Q: The target is an HPr family phosphocarrier protein from a Gammaproteobacteria bacterium: MREFDFKVHHRHGLHARPAAHVVAMTSEFDSRVRVIYNNQEVDGKSILGLLSLAAPHGACVRVKVDGPDERQVQARLLALFDHTNQEFIPSDTNE

The starting design is an 84-residue minibinder: SREAIKRIYQRVFSEIDKEMNKEIIAALRIQEKLLAAIKDKPGAEEARKKLLEKYDKQIEKIIKKYIKKFIEKLKKEIEEELRQ

This is the structural model for those sequences.
Amino acid sequence: MREFDFKVHHRHGLHARPAAHVVAMTSEFDSRVRVIYNNQEVDGKSILGLLSLAAPHGACVRVKVDGPDERQVQARLLALFDHTNQEFIPSDTNE
Amino acid sequence: SREAIKRIYQRVFSEIDKEMNKEIIAALRIQEKLLAAIKDKPGAEEARKKLLEKYDKQIEKIIKKYIKKFIEKLKKEIEEELRQ
Repeated sequence: MREFDFKVHHRHGLHARPAAHVVAMTSEFDSRVRVIYNNQEVDGKSILGLLSLAAPHGACVRVKVDGPDERQVQARLLALFDHTNQEFIPSDTNE
Repeated sequence: SREAIKRIYQRVFSEIDKEMNKEIIAALRIQEKLLAAIKDKPGAEEARKKLLEKYDKQIEKIIKKYIKKFIEKLKKEIEEELRQ
């Protein structure tokens, strides 16, 4: 099992578009993905689950990944939430 | 009755979430293919920005549609439960 944190850099938080990208990626893998914020735990393969966290910009979110491809999921999630990822964090006036 | 309402909520949530996830993943896959098709062409950066904006709106529309379906289905089934 892998457990790690990521920071929400998207200016609107873990909202529709970032949640959709997370689920599109996590759904490619067999590992179970749990995402935790503010004592609420949701399925990282559920868009409605992720949206219900209401994690704002700057939130530190805990992730637990357990399964045969857990190292790959961790690497992919950390890359997705990297503050320099232009496809995930769209370029606009607020950077 | 209270437990029945909780079970209705959980079931409707799961059903709508599965349908929405499937449609969104399919949309993202198509969007990735179209973005790849314009890579390396003159003017690709401007075209890519316009497509990404369009694609963000498409994802928002899908989510709004399924949230509406969730609320409507939830209301309908709870009303039927309360008639007992």

How does it sit?

A: All structures and binding effects here are computational predictions, not experimental measurements. On binder helix 1, F13, M20, I24, I25 and L28 cover target I47, L48, A20, H21 and A24. Binder D17 hydrogen-bonds to target S46 and the I47 and L48 backbone, and binder N21 to the K45 and I47 backbone. On helix 2, D56 forms a salt bridge with target R17, and I63 rests against target A16 and L51.

Q: Does L52R/E53K weaken or strengthen the predicted grip?

A: It strengthens it, giving the new working design. On helix 2, L52 only grazed target R17, whereas arginine pairs with target E87. K53 brushes target T93, where glutamate had no steady partner. Added positive charge may suit the target's acidic tail, though neither swap is tested alone.

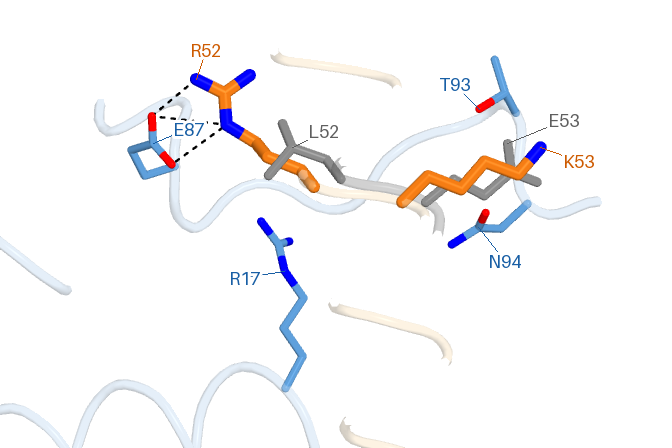
L52R/E53K near target R17, E87 and T93, with old side chains gray, new ones orange and target residues blue. Each close-up shows one of several predicted models, with close polar atoms joined by dashes; the discussion ignores those that don't recur across predictions.

Q: What's the predicted outcome of I24V?

A: An improvement, so it carries forward. Valine keeps this helix 1 position against target A20 and I47. Binder F70 gains contact with target L48, while binder N21 leaves target V23. The smaller side chain may let the helices settle more comfortably.

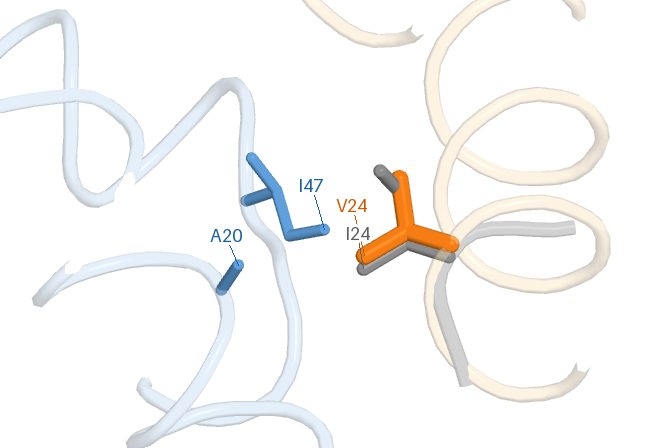
I24V beside target A20 and I47.

Q: Is modelled binding better after E32V/I59M?

A: It's about the same, so the working design stays. On helix 1, position 32 trades a glancing touch of target H21 for packing on target I89. On helix 2, methionine lies against target A16 and A20, where isoleucine hardly reached A20. The binder shifts and its F70 leaves target L48, perhaps cancelling those gains.

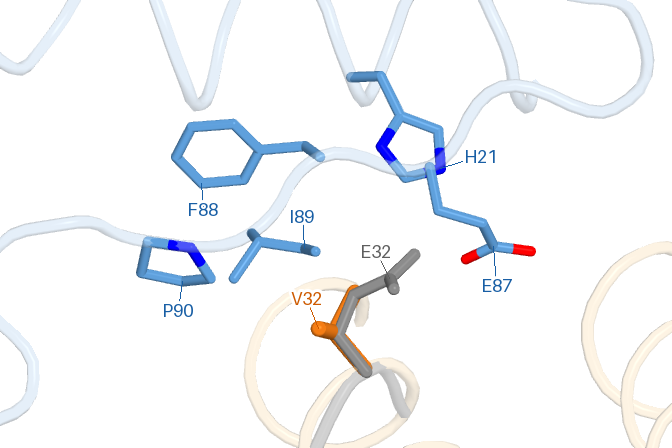
E32V near target H21 and I89, with the old binder overlaid on the new pose.

Q: Does D17N/D56T tighten or loosen the predicted hold?

A: It loosens it, and the pair is dropped. Binder N17 keeps aspartate's contacts, but T56 only leans on target R17, without the salt bridge. The pose moves and binder N21 loses a backbone hydrogen bond. Either lost negative charge could matter.

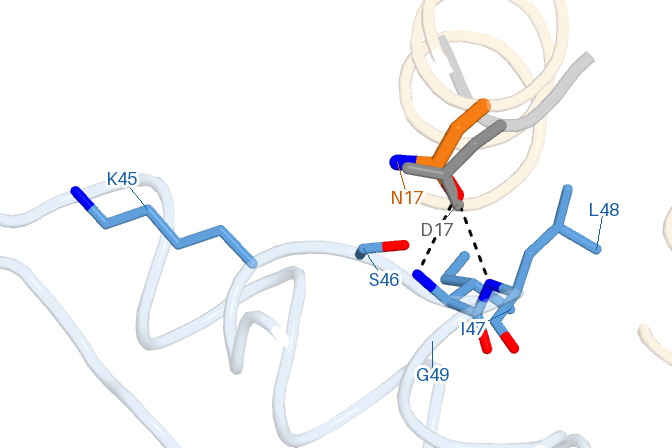
D17N beside target S46, I47 and L48.

Q: What does L28W/I59E do to computed binding?

A: It reduces it sharply, so neither stays. Binder position 28 leaves target A20, its tryptophan lying on target A24 and E28 and hydrogen-bonding to the latter. Binder E59 hydrogen-bonds to target H21 but puts a charge against target A20. That small nonpolar patch probably suits neither the bulk nor the charge.

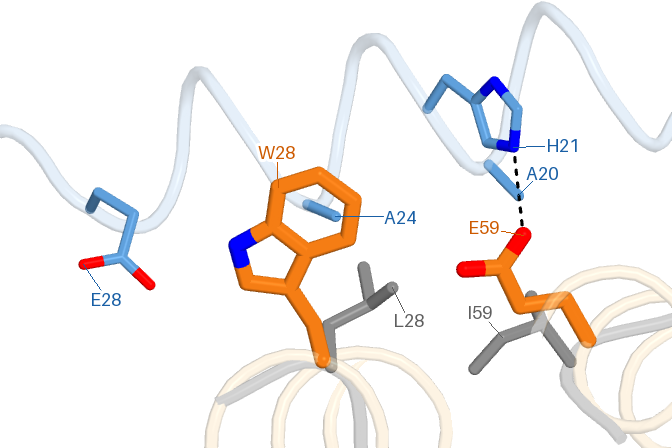
L28W/I59E near target A20, H21, A24 and E28, with the old binder overlaid on the new pose.

Q: Is binding predicted to be better after F13M/D17Q?

A: No, it's worse, and both are discarded. Binder M13 loses phenylalanine's contact with target L48. Binder Q17 still touches target S46, but aspartate's hydrogen bonds vanish and the pose shifts. Glutamine is probably too long for that bonding geometry.

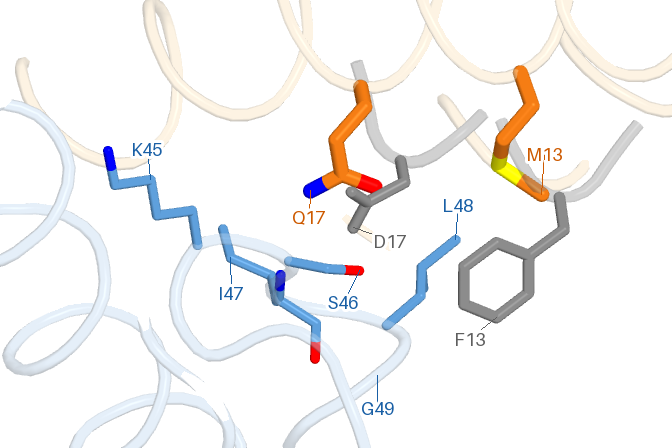
F13M/D17Q near target S46, I47 and L48.

Q: Does R29K/L35Y strengthen or weaken the modelled grip?

A: Neither, so the working design stands. Both sit on helix 1. Lysine gives up arginine's salt bridge to target E28, and position 35 has no steady target contact either way. That bridge appears dispensable.

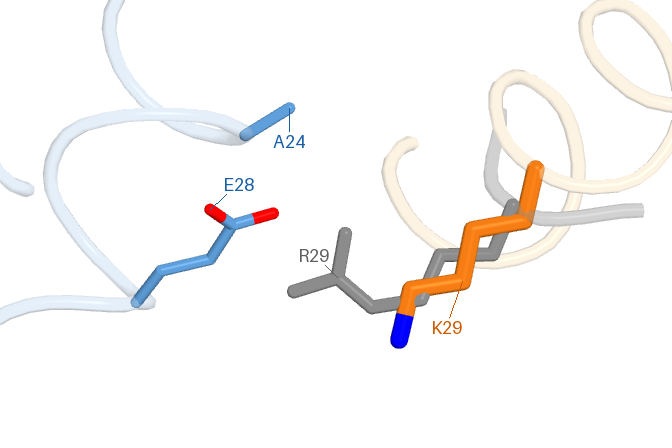
R29K near target A24 and E28.

Q: What's the expected outcome of V24L/L28R?

A: A large reduction, and the variant is set aside. Binder L24 touches target A20 and I47, as valine did. Binder R28 abandons target A20 for A24 and M25, pairing with target E28 but approaching the positive target R76. The binder shifts, bringing its E32 near target E28. Repulsion and lost packing plausibly outweigh the new bridge.

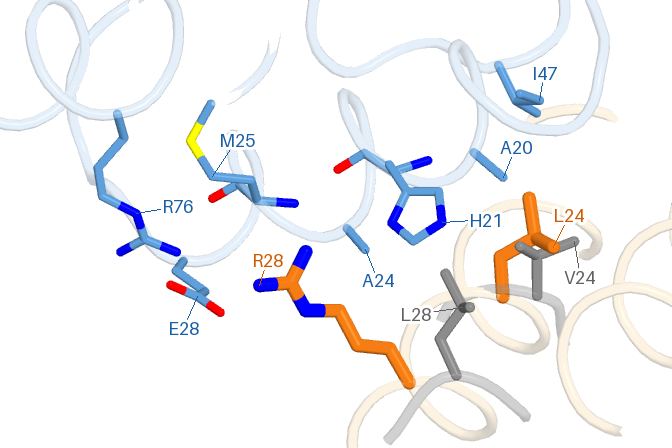
V24L/L28R near target A20, E28, I47 and R76.

Q: Is computed binding better after D17I/E32R?

A: No, it's far worse, so neither is kept. No reliable pose emerges, leaving the new contacts unknown. Binder E32 only skimmed target H21, so the likelier cause is isoleucine, which cannot make aspartate's hydrogen bonds to the target.

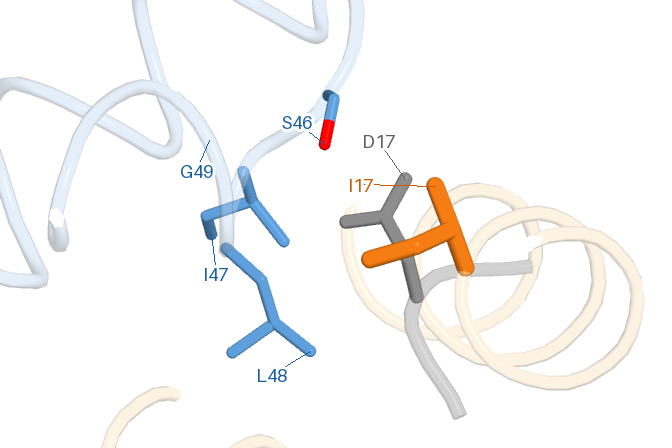
D17I with target S46, I47 and L48.

Q: Does F13L/A36E weaken or strengthen the predicted grip?

A: It weakens it, and the working design stays. Binder L13 still meets target L48, and position 36 on helix 1 remains without a steady partner. Binder N21 loses its hydrogen bond to target I47. Leucine may cover L48 less well than an aromatic ring, but the contacts don't settle it.

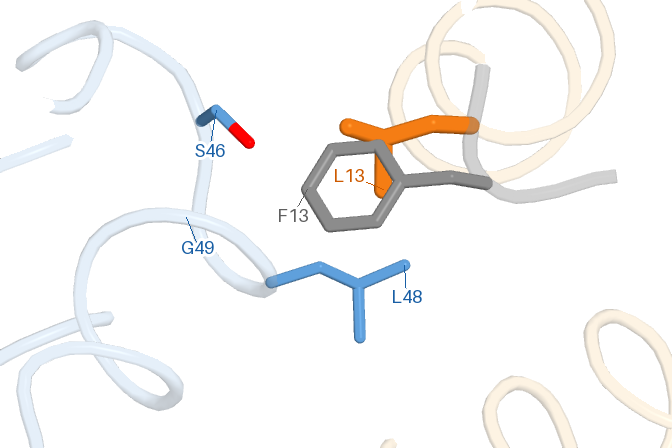
F13L near target S46, L48 and G49.

Q: What's the modelled outcome of N21K/I59L?

A: An improvement, making this the working design. Binder K21 keeps the bond to the target K45 backbone and gives up I47, instead lying along target V23 and hydrogen-bonding to target S27. Binder L59 settles against target A16 and R17, where isoleucine just grazed A20. The pose adjusts, bringing binder I16 onto target L48. Lysine's reach and leucine's shape may both help.

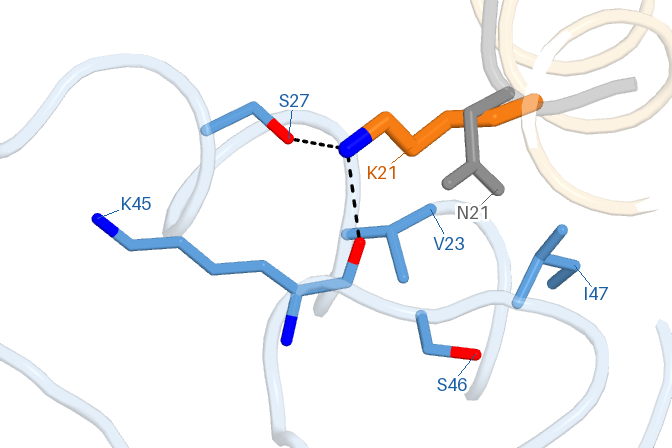
N21K near target V23, S27, K45 and I47.

Q: Is predicted binding better after K49N/L59W?

A: It's essentially unchanged, so neither carries forward. On helix 2, position 49 loses a faint touch of target T93. Binder W59 adds target A20 to leucine's contacts, while binder E32 loses a hydrogen bond to target H21. There seems to be room for bulk here, without evident reward.

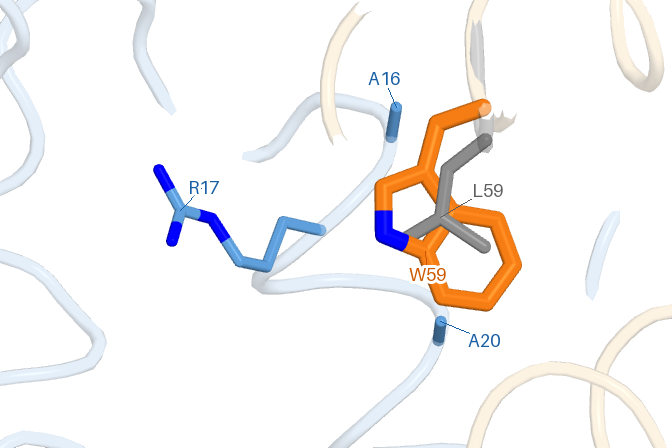
L59W beside target A16, R17 and A20.

Q: Does R29N/R52A loosen or tighten the computed hold?

A: Neither, and the working design keeps both arginines. The swaps remove salt bridges to target E28 and E87, while binder E32 gains one with target R17. That may compensate, or the lost bridges may contribute little, which cautions against crediting R52 for the earlier gain.

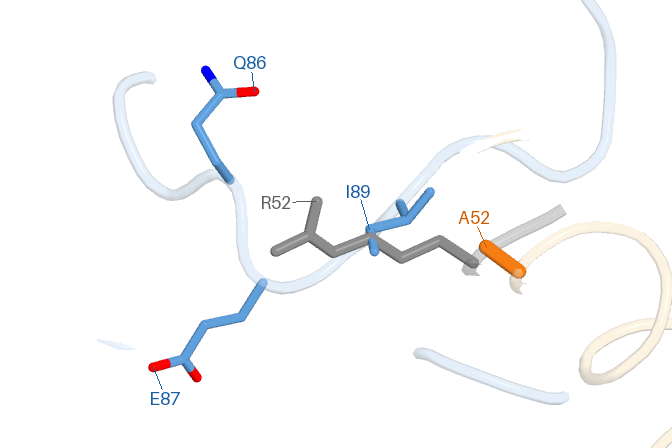
R52A near target Q86, E87 and I89.

Q: What's the predicted effect of I16M/K49L?

A: No meaningful shift, so the working design stands. On helix 1, methionine only skims target L48, which isoleucine packed against. Binder L49 loses lysine's light touch of target T93. Both contacts look peripheral.

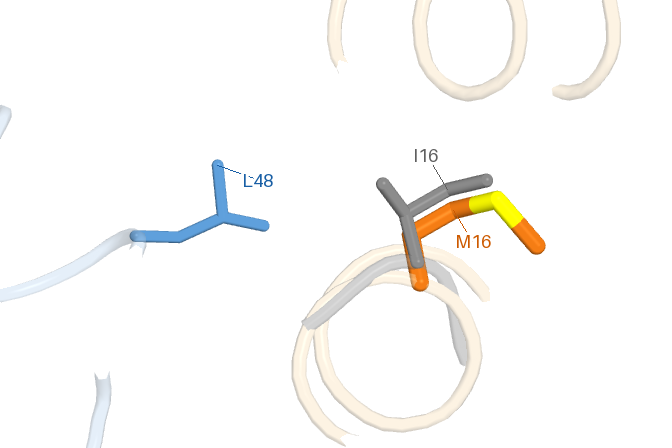
I16M beside target L48.

Q: Is modelled binding better after L28R/L59M?

A: No, it's worse, and both are dropped. Binder R28 leaves target A20 and H21, bonding to target A24 and E28 but again nearing target R76. Binder M59 moves from target A16 and R17 to A20. The pose shifts and binder K21 loses target S27. Arginine is the likelier culprit, since methionine at 59 appeared in a neutral variant.

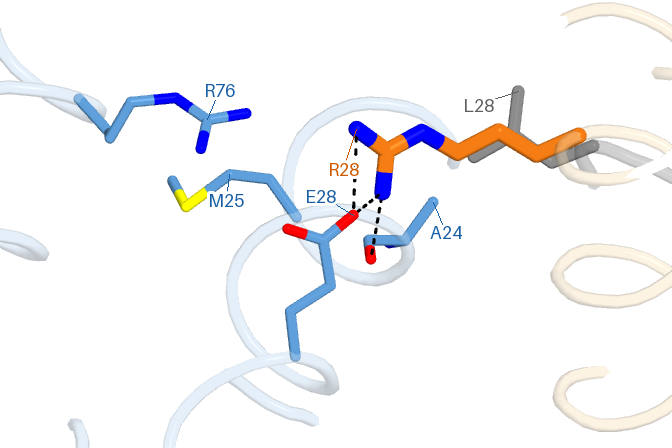
L28R near target A24, E28 and R76, with the old binder overlaid on the new pose.

Q: Does D17Y/L28H strengthen or weaken the expected grip?

A: It weakens it greatly, so neither stays. The binder has no dependable placement. Tyrosine is probably too large for aspartate's niche beside target S46, and histidine is more polar than the leucine that covered target A20 and H21.

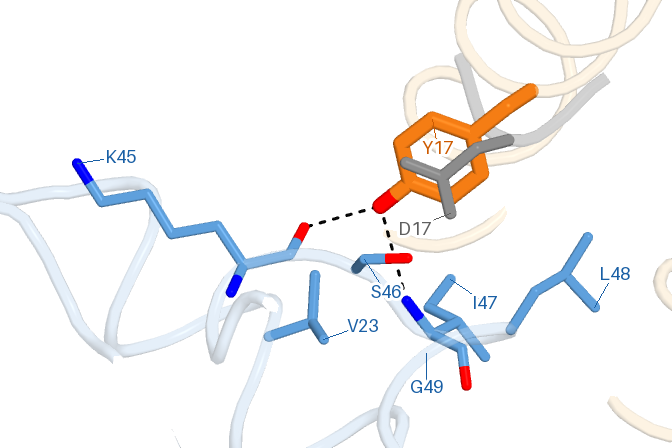
D17Y with target S46, I47 and L48.

Q: What's the computed outcome of Q31E/I63V?

A: An improvement, and both carry forward. On helix 1, position 31 turns a hydrogen bond with target R17 into a salt bridge. Binder V63 keeps isoleucine's contacts with target A16 and L51, and binder E60 now reaches A16. Binder R52 loses its bridge to target E87, while its backbone bonds to target R17. Charge pairing and a closer fit could both contribute.

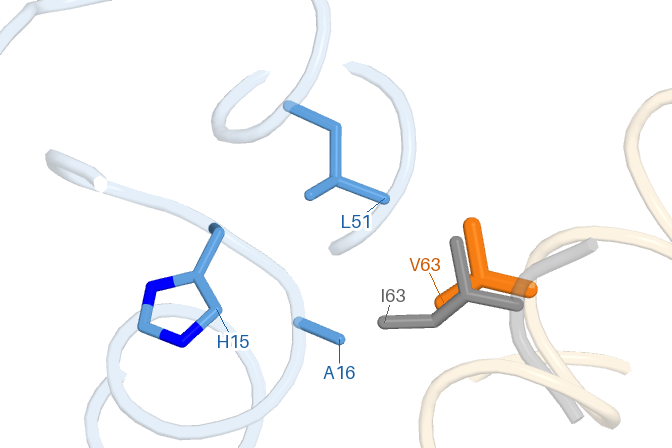
I63V beside target H15, A16 and L51.

Q: Which design comes out best?

A: That one, with N21K/I24V/Q31E/L52R/E53K/I59L/I63V. It has a confidently modelled interface and is predicted to bind far better than the start: SREAIKRIYQRVFSEIDKEMKKEVIAALRIEEKLLAAIKDKPGAEEARKKLRKKYDKQLEKIVKKYIKKFIEKLKKEIEEELRQ

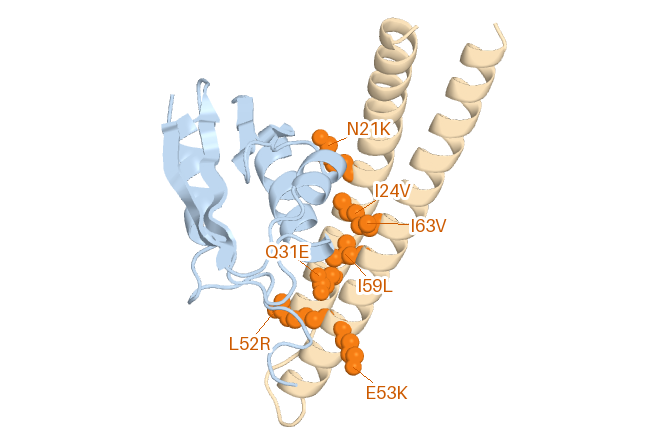
The final complex, with target pale blue, binder pale orange and changed side chains as orange spheres.

Q: What does this target want from a binder?

A: The predictions favor aspartate at binder position 17, bonding to target S46 and the adjoining backbone, with F13 and M20 covering target L48. They favor compact nonpolar side chains, binder V24, L28, L59 and V63, along the target's A16 and A20 face. Binder E31 and D56 supply negative charge for target R17, and binder K21 spans target S27 and K45. Salt bridges to target E28 and E87 look optional.

The predictions argue against replacing binder F13, D17, L28 or D56, or putting acid at binder position 59. Every variant that did so fares worse, although each carries two swaps, so individual blame remains an inference.